Nanobody design against a teleost Ig-like domain-containing protein

Target sequence: MTPSICFLLCWLALPLQGLEIFNPEEVEYIRSNATATVGGSVTLGCGTVAPTIYIWGFTKPGTDNNVAVAHNYGLGPKVQAQFGSLGRIQLQENSSALVIEELQKDAAGMYTCQALFDTDEGARITFYFTRLEVEDN

Starting nanobody (VHH): EVQLVESGGGLVQTGDSLRLSCAASGSDFGATIMAWFRQAPGKQRELVARVIGGFSTRYADFAKVRFTISRDTAKQTVYLQMSSLRPEDTAVYYCAVKAYLGFYWGQGTQVTVSS

This is the structural model for those sequences.
């Protein structure tokens, strides 16, 4: 009878250490909807607790093409200029929210914020999905 | 897709220092996490250090005193400064990156520390 050998061998066979941060299977997903008007403005939220870092992405309706649009990695906001077809995209210094002004019809789609929290117990990621509809005037 | 180019490994003596570099290139608007892992002969791959965003760092216990991770966000390059190297630090060192989408590994660079 050697049940303790099984437990020791199981511990010695643990998977690669530290990979949990690169495989966020234990993530939170929060979904919402928003509606705005062509030429108007919208603010899309990324939670109420300030993350260590965050990054926003966009997926055009009917596609799987999810692309990064804007982020703040703790060194100030950065926005990719080639996404002007959505409207005027902005991030503010003290907010993780995505602001789109002068909205274009093509701004309709799925917006994803990845909010990453670097805690003493490890890193955690919350995904905020907002489906944006843009209506004509 | 992200591509990773590692450099800086080699053969050194106990007590020496080495600096590893890994440059990430490609789409995805910059890496969210950059990290170094290592794999010694007969052992599993283990985290050495990681940086989240531009400044949030964590280290494995064996690395806390002797190793420093840093990142040049403009160049999307991560460094590992290794000091007071010991024979037990002998391993293949791997750069790893979490992009906006996906996880990427470098091919590894050998570090060998002789007595």
């Amino acid at each position: 009878m050697t049940p303790s050998i099984c437990f020791l061998l199981c511990w010695l066979a643990l998977p690669l250490q530290g990979l949990e941060i690169f495989n966020p299977e234990e993530v939170e997903y929060i979904r919402s909807n928003a509606t705005a008007t062509v030429g108007g403005s919208v603010t899309l939220g990324c939670g109420t607790v300030a993350p260590t870092i965050y990054i926003w992405g966009f997926t055009k309706p009917g596609t799987d093409n999810n692309v990064a649009v804007a982020h703040n990695y703790g060194l100030g906001p950065k926005v990719q200029a080639q996404f002007g077809s959505l409207g005027r995209i902005q991030l503010q210094e003290n907010s993780s929210a995505l602001v789109i002004e002068e909205l274009q019809k093509d701004a309709a789609g799925m917006y994803t914020c990845q909010a990453l929290f670097d805690t003493d117990e490890g890193a955690r990621i919350t995904f905020y999905f907002t489906r944006l509809e843009v209506e004509d005037n | 897709e992200v591509q990773l180019v590692e450099s800086g490994g080699g053969l050194v003596q106990t007590g020496d220092s080495l600096r590893l570099s890994c440059a990430a290139s490609g789409s995805d608007f910059g890496a969210t996490i950059m990290a170094w892992f290592r794999q010694a002969p007969g052992k599993q791959r283990e985290l050495v250090a990681r940086v989240i965003g531009g400044f949030s760092t964590r280290y494995a216990d064996f690395a806390k005193v002797r190793f420093t991770i840093s990142r040049d966000t403009a160049k999307q390059t991560v460094y590992l400064q290794m000091s007071s190297l010991r024979p037990e630090d002998t391993a293949v060192y791997y750069c790893a990156v979490k992009a906006y989408l996906g996880f990427y590994w470098g091919q590894g660079t050998q570090v060998t520390v002789s007595s």

The site is a set of target strands and loops, largely hydrophobic, with an acidic patch at Asp118 and Asp120. The binder starts with CDR1 near target Ala68, His71 and Tyr73, CDR2 reaching from Tyr73 to the acidic patch, and CDR3 against Phe22, Asn66 and Gln114. All structures and binding effects here are predictions and may be mistaken.

Numbering is sequential along each chain, not by an antibody scheme. Every swap is in the binder and is compared with the reference, the best design so far.

Trial 1. Gly53Ile, in CDR2, has a negative predicted effect. The glycine only grazes target Ile53 and Tyr73. Isoleucine rests against Tyr73, but neighbouring binder Gly54 loses its backbone hydrogen bond to that residue. A branched side chain probably distorts a turn that relies on glycine's flexibility.

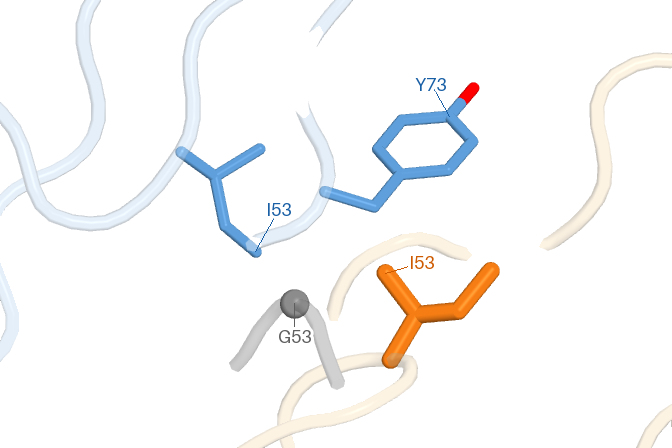
Gly53Ile beside target Ile53 and Tyr73, with the old side chain gray, the new one orange and target residues blue. The close-ups each come from a single predicted structure, whose polar contacts are dashed; the description keeps to bonds found in a majority of the models.

Trial 2. Gly30Asp, in CDR1, gives a poorer predicted binder. The glycine's backbone hydrogen bond to target Tyr73 gives way to simple contact with the aspartate, and binder Ile52 leaves target Leu116. The lost bond and a charge without a partner may both cost something.

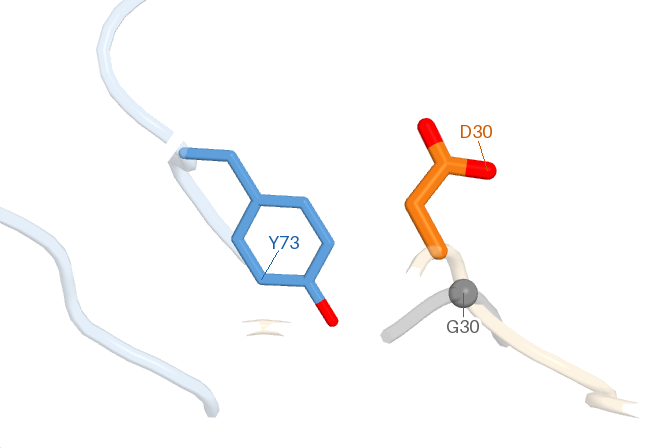
Gly30Asp with target Tyr73.

Trial 3. For Thr32Ile, in CDR1, the predicted effect is negative. Isoleucine keeps the threonine's contacts with target Ile53 and Tyr73 and adds Ile55. More hydrophobic contact looks attractive, so the contacts alone do not explain the result; the larger side chain may crowd the loop.

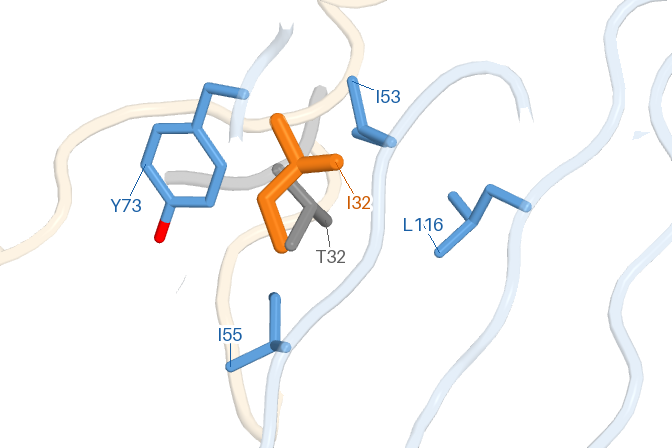
Thr32Ile among target Ile53, Ile55, Tyr73 and Leu116.

Trial 4. Thr32Ser makes a better predicted binder and becomes the reference. Serine gives up target Ile53 and keeps Tyr73. Since serine outperforms threonine, which outperforms isoleucine, this position seems to favor a small, unbranched residue that lets CDR1 settle close to the target.

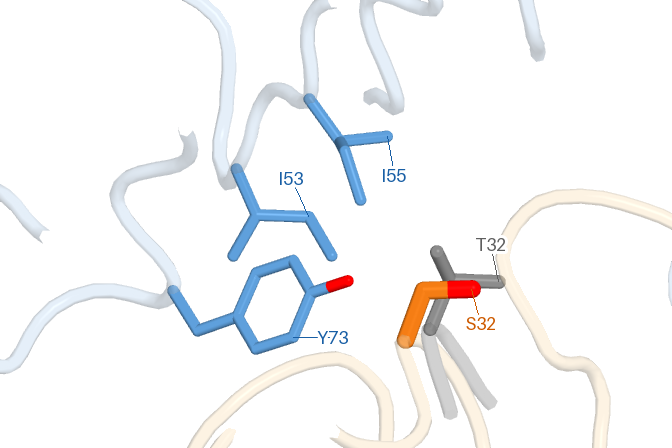
Thr32Ser near target Ile53, Ile55 and Tyr73.

Trial 5. Phe29Gln in CDR1 and Tyr100Leu in CDR3 together have a strongly negative predicted effect. Phe29 covers the target from Ala68 to His71 and from Lys78 to Gln80, whereas glutamine lies along Asn66 to Ala68. Leucine still touches target Ile55, Asn66 and Gln114 but lacks Tyr100's hydrogen bonds to Gly57, Asn66 and Gln114. The binder repositions, and its Arg58 loses the salt bridge to target Asp120. Either aromatic ring could matter; their effects cannot be separated.

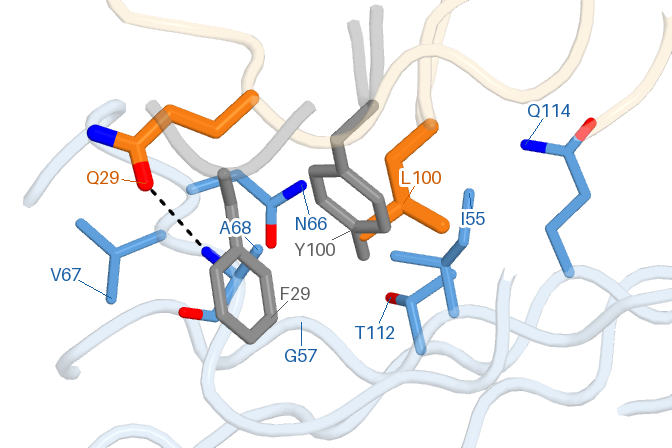
Tyr100Leu and Phe29Gln, with target Ile55, Asn66, Val67, Ala68 and Gln114.

Trial 6. With Tyr100Trp, the design is a poorer predicted binder. Tryptophan keeps much of the packing and the backbone bond to target Gln114, but not the hydrogen bonds to Asn66 and the Gly57 backbone. Binder Phe29 also loses part of its hold. Aromatic character seems insufficient here, and tyrosine's size and hydroxyl probably fit better.

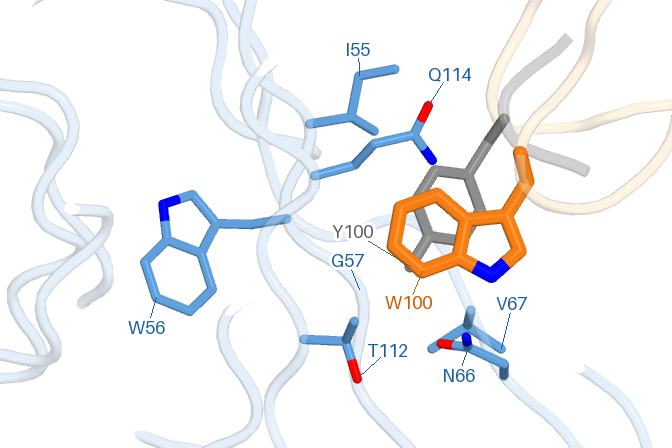
Tyr100Trp among target Ile55, Gly57, Asn66, Thr112 and Gln114.

Trial 7. The predicted effect of Lys98Arg, in CDR3, is negative. Lysine lies against target Phe22 and hydrogen-bonds to Gln114; arginine trades both for Ile125. The binder moves, pulling its Phe29 away from target Ala68 and Ala70. The charge is unchanged, so the bulkier tip may be what this arrangement cannot accommodate.

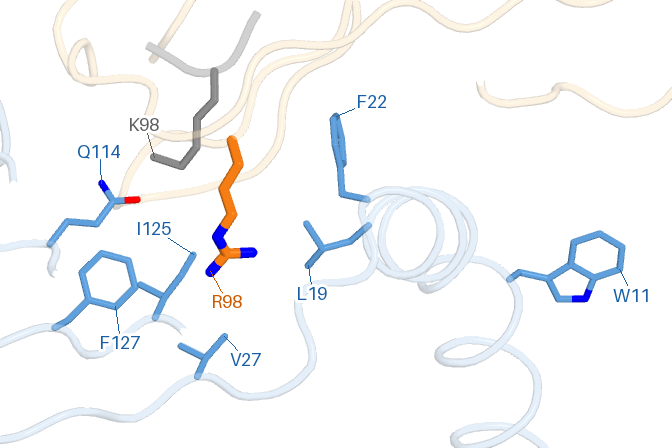
Lys98Arg near target Phe22, Gln114 and Ile125.

Trial 8. Phe55Ser and Arg58Tyr, both in CDR2, leave predicted binding about the same, and the reference stays. Serine loses the phenylalanine's contact with target Gly74. Tyrosine only brushes target Asp120, giving up salt bridges to Asp118 and Asp120 and a hydrogen bond to the Thr119 backbone. The contacts do not explain this tolerance, though exposed salt bridges often contribute little because water competes for the charges.

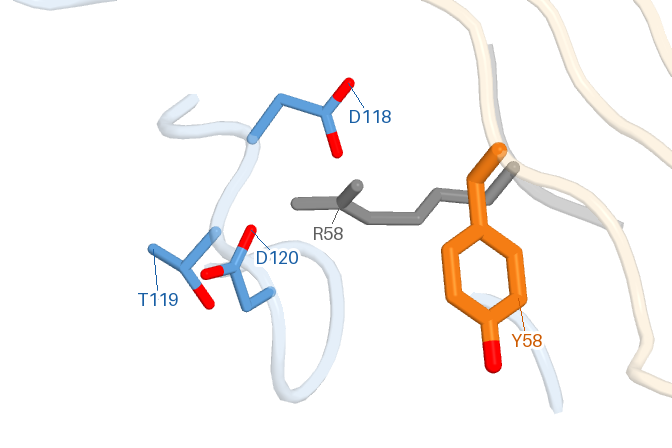
Arg58Tyr by target Asp118, Thr119 and Asp120.

Trial 9. Gly30Leu with Ala31Pro, in CDR1, has a positive predicted effect, and the pair enters the reference. Leucine nestles against target Ile55, Ala68 and His71. Position 31, previously at the fringe of target Tyr73, takes over the backbone hydrogen bond from position 30. The binder settles differently: its Phe29 leaves Ala68 and Ala70, while Asp28, Ser32 and Ile52 gain target Val67, Leu116 and Ala123, respectively. Leucine plausibly fills a hydrophobic patch while proline stiffens the loop, but neither is tested alone.

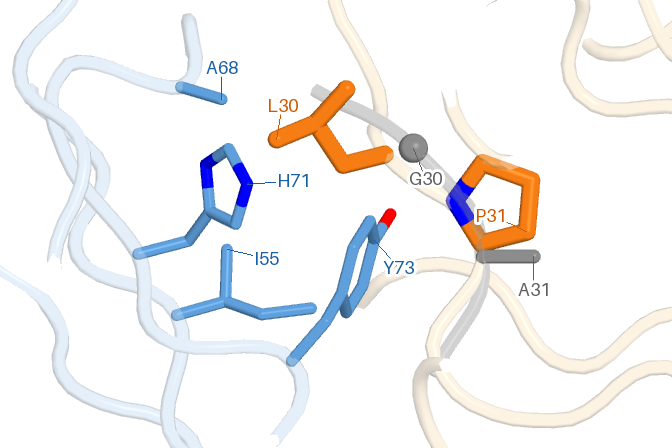
Gly30Leu and Ala31Pro with target Ile55, Ala68, His71 and Tyr73, the old binder laid onto the new pose.

Trial 10. Asp28Thr in CDR1 plus Tyr100Val in CDR3 yields a much poorer predicted binder. Threonine stays on target Val67 but drops the backbone hydrogen bond to Ala68. Tyr100 now sits against target Asn66, Thr112 and Phe127, whereas the short valine scarcely reaches Gln114 and Phe127. Binder Leu101 also loses Phe127, and Arg58 its salt bridge to Asp120. Weakened CDR3 packing is a likely cause, although the swaps are not separated.

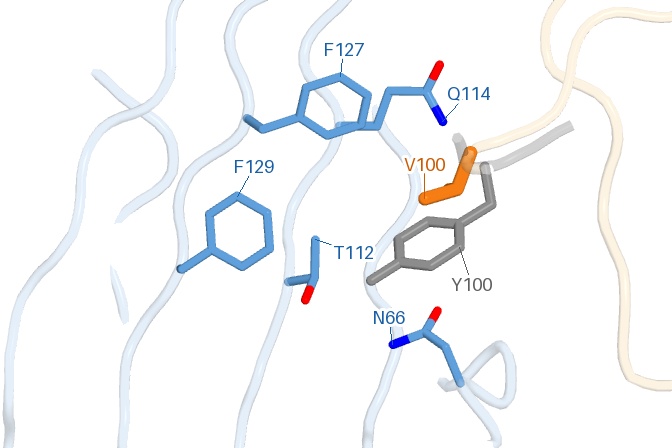
Tyr100Val near target Asn66, Thr112, Gln114 and Phe127.

Trial 11. Lys98Arg, made on the current reference, is about neutral for predicted binding and is not kept. Lysine here touches only target Phe22, and arginine retains that contact while adding Ile125. Unlike in trial 7, there is no hydrogen bond to Gln114 to lose, which may be why the same swap is tolerated.

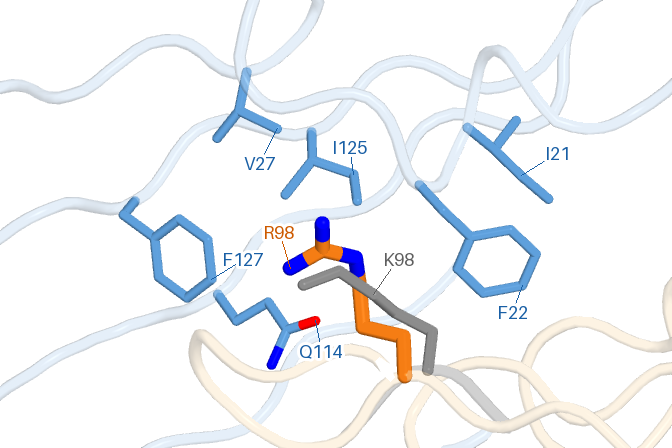
Lys98Arg beside target Phe22 and Ile125.

Trial 12. For Leu101Tyr, in CDR3, the predicted effect is negative. Leucine leans on target Phe127. Tyrosine instead contacts Asn66 and hydrogen-bonds to the backbone of Asp64 and Asn66. These new polar bonds apparently do not repay the lost hydrophobic contact.

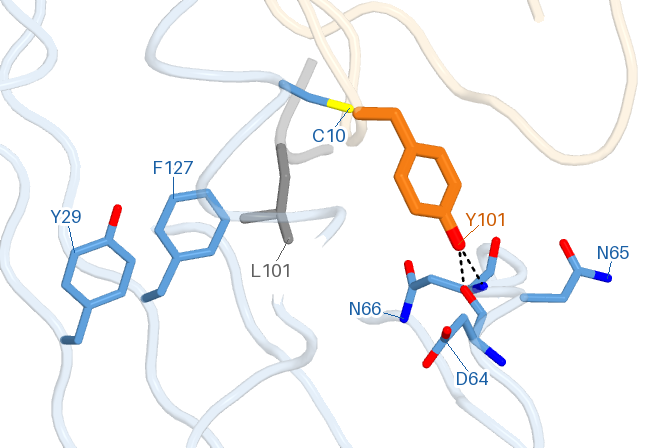
Leu101Tyr with target Asp64, Asn66 and Phe127.

Trial 13. Asp28Asn, in CDR1, makes little difference to predicted binding, so the reference stands. Asparagine remains against target Val67 without the backbone hydrogen bond to Ala68. Neither that bond nor the charge appears essential, which suggests, without proving, that Tyr100Val drives the loss in trial 10.

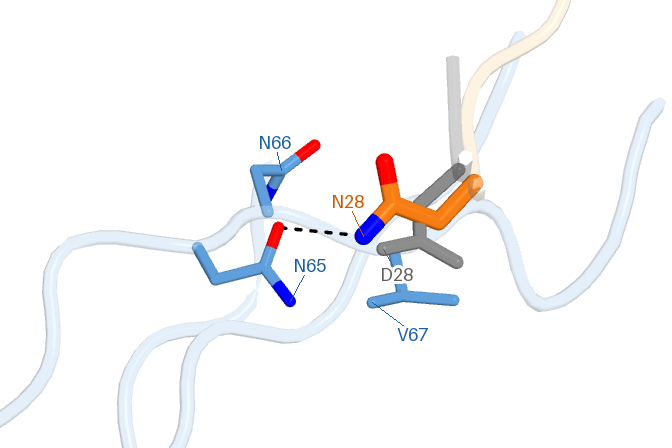
Asp28Asn near target Asn66 and Val67.

Trial 14. Gly54Ala, in CDR2, produces a better predicted binder and is carried forward. Alanine preserves the backbone hydrogen bond to target Tyr73 and adds contact with Tyr73 and Leu75. A methyl group seems small enough to fill this gap without disturbing the turn.

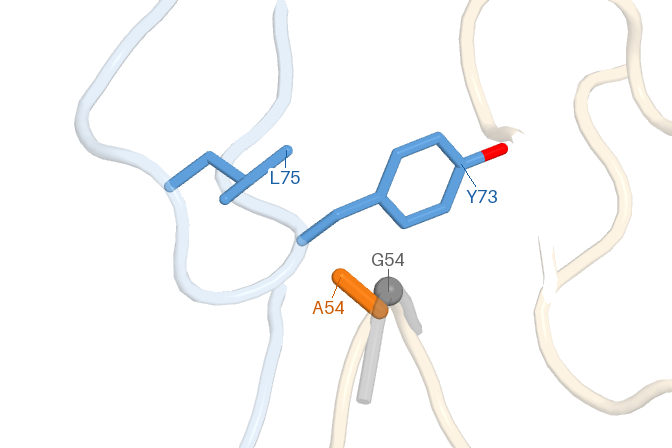
Gly54Ala with target Tyr73 and Leu75.

Trial 15. With Leu101Ile, in CDR3, predicted binding is essentially unchanged, and leucine stays. Both side chains rest against target Phe127. Taken with trial 12, this suggests that keeping an aliphatic group on that ring matters more than its exact branching.

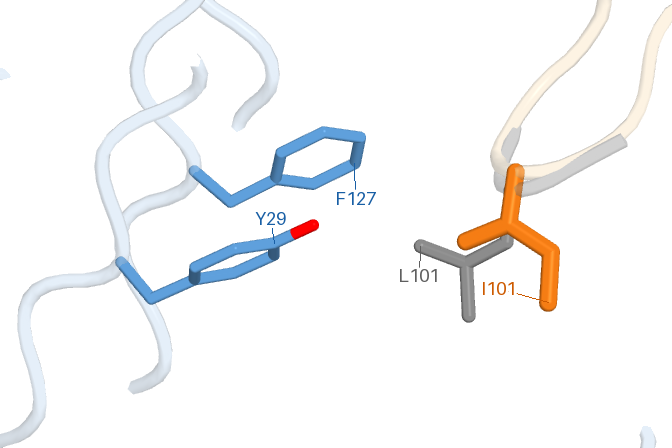
Leu101Ile near target Tyr29 and Phe127.

The best design is the one from trial 14, carrying Gly30Leu, Ala31Pro, Thr32Ser and Gly54Ala. It is a far better predicted binder than the start, and its interface is modelled with confidence.

Final sequence: EVQLVESGGGLVQTGDSLRLSCAASGSDFLPSIMAWFRQAPGKQRELVARVIGAFSTRYADFAKVRFTISRDTAKQTVYLQMSSLRPEDTAVYYCAVKAYLGFYWGQGTQVTVSS

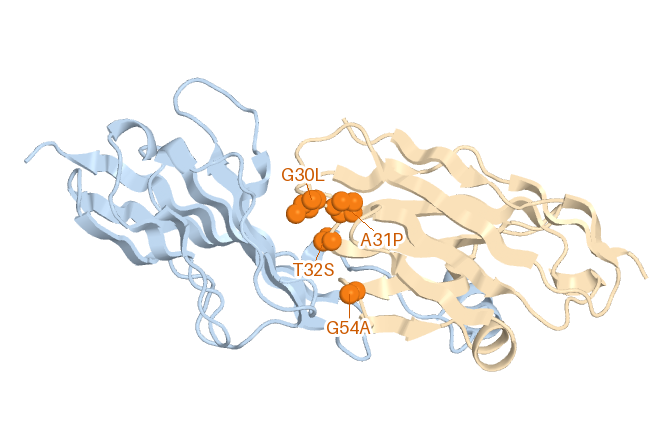
The whole final complex, target pale blue and binder pale orange, with side chains that differ from the start as orange spheres.

The predictions favor a close fit around target Tyr73, with backbone hydrogen bonds from binder positions 31 and 54. In CDR1, they favor Leu30 and Pro31 as a pair, placing leucine on target Ile55, Ala68 and His71, followed by a small serine at 32. In CDR2, they favor glycine at 53 and alanine at 54. In CDR3, they favor tyrosine at 100 and leucine or isoleucine at 101, both against target Phe127, with lysine or, in the final arrangement, arginine at 98 on target Phe22.

Binder Ile33 and Ile52 cover target Leu116, and Arg50 pairs with target Asp118, but these positions are untested. Binder positions 28, 55 and 58 appear more tolerant. The predictions argue against aspartate at 30, branched bulk at 32 or 53, tyrosine at 101 and replacing Tyr100, and against assuming that added contact is an improvement.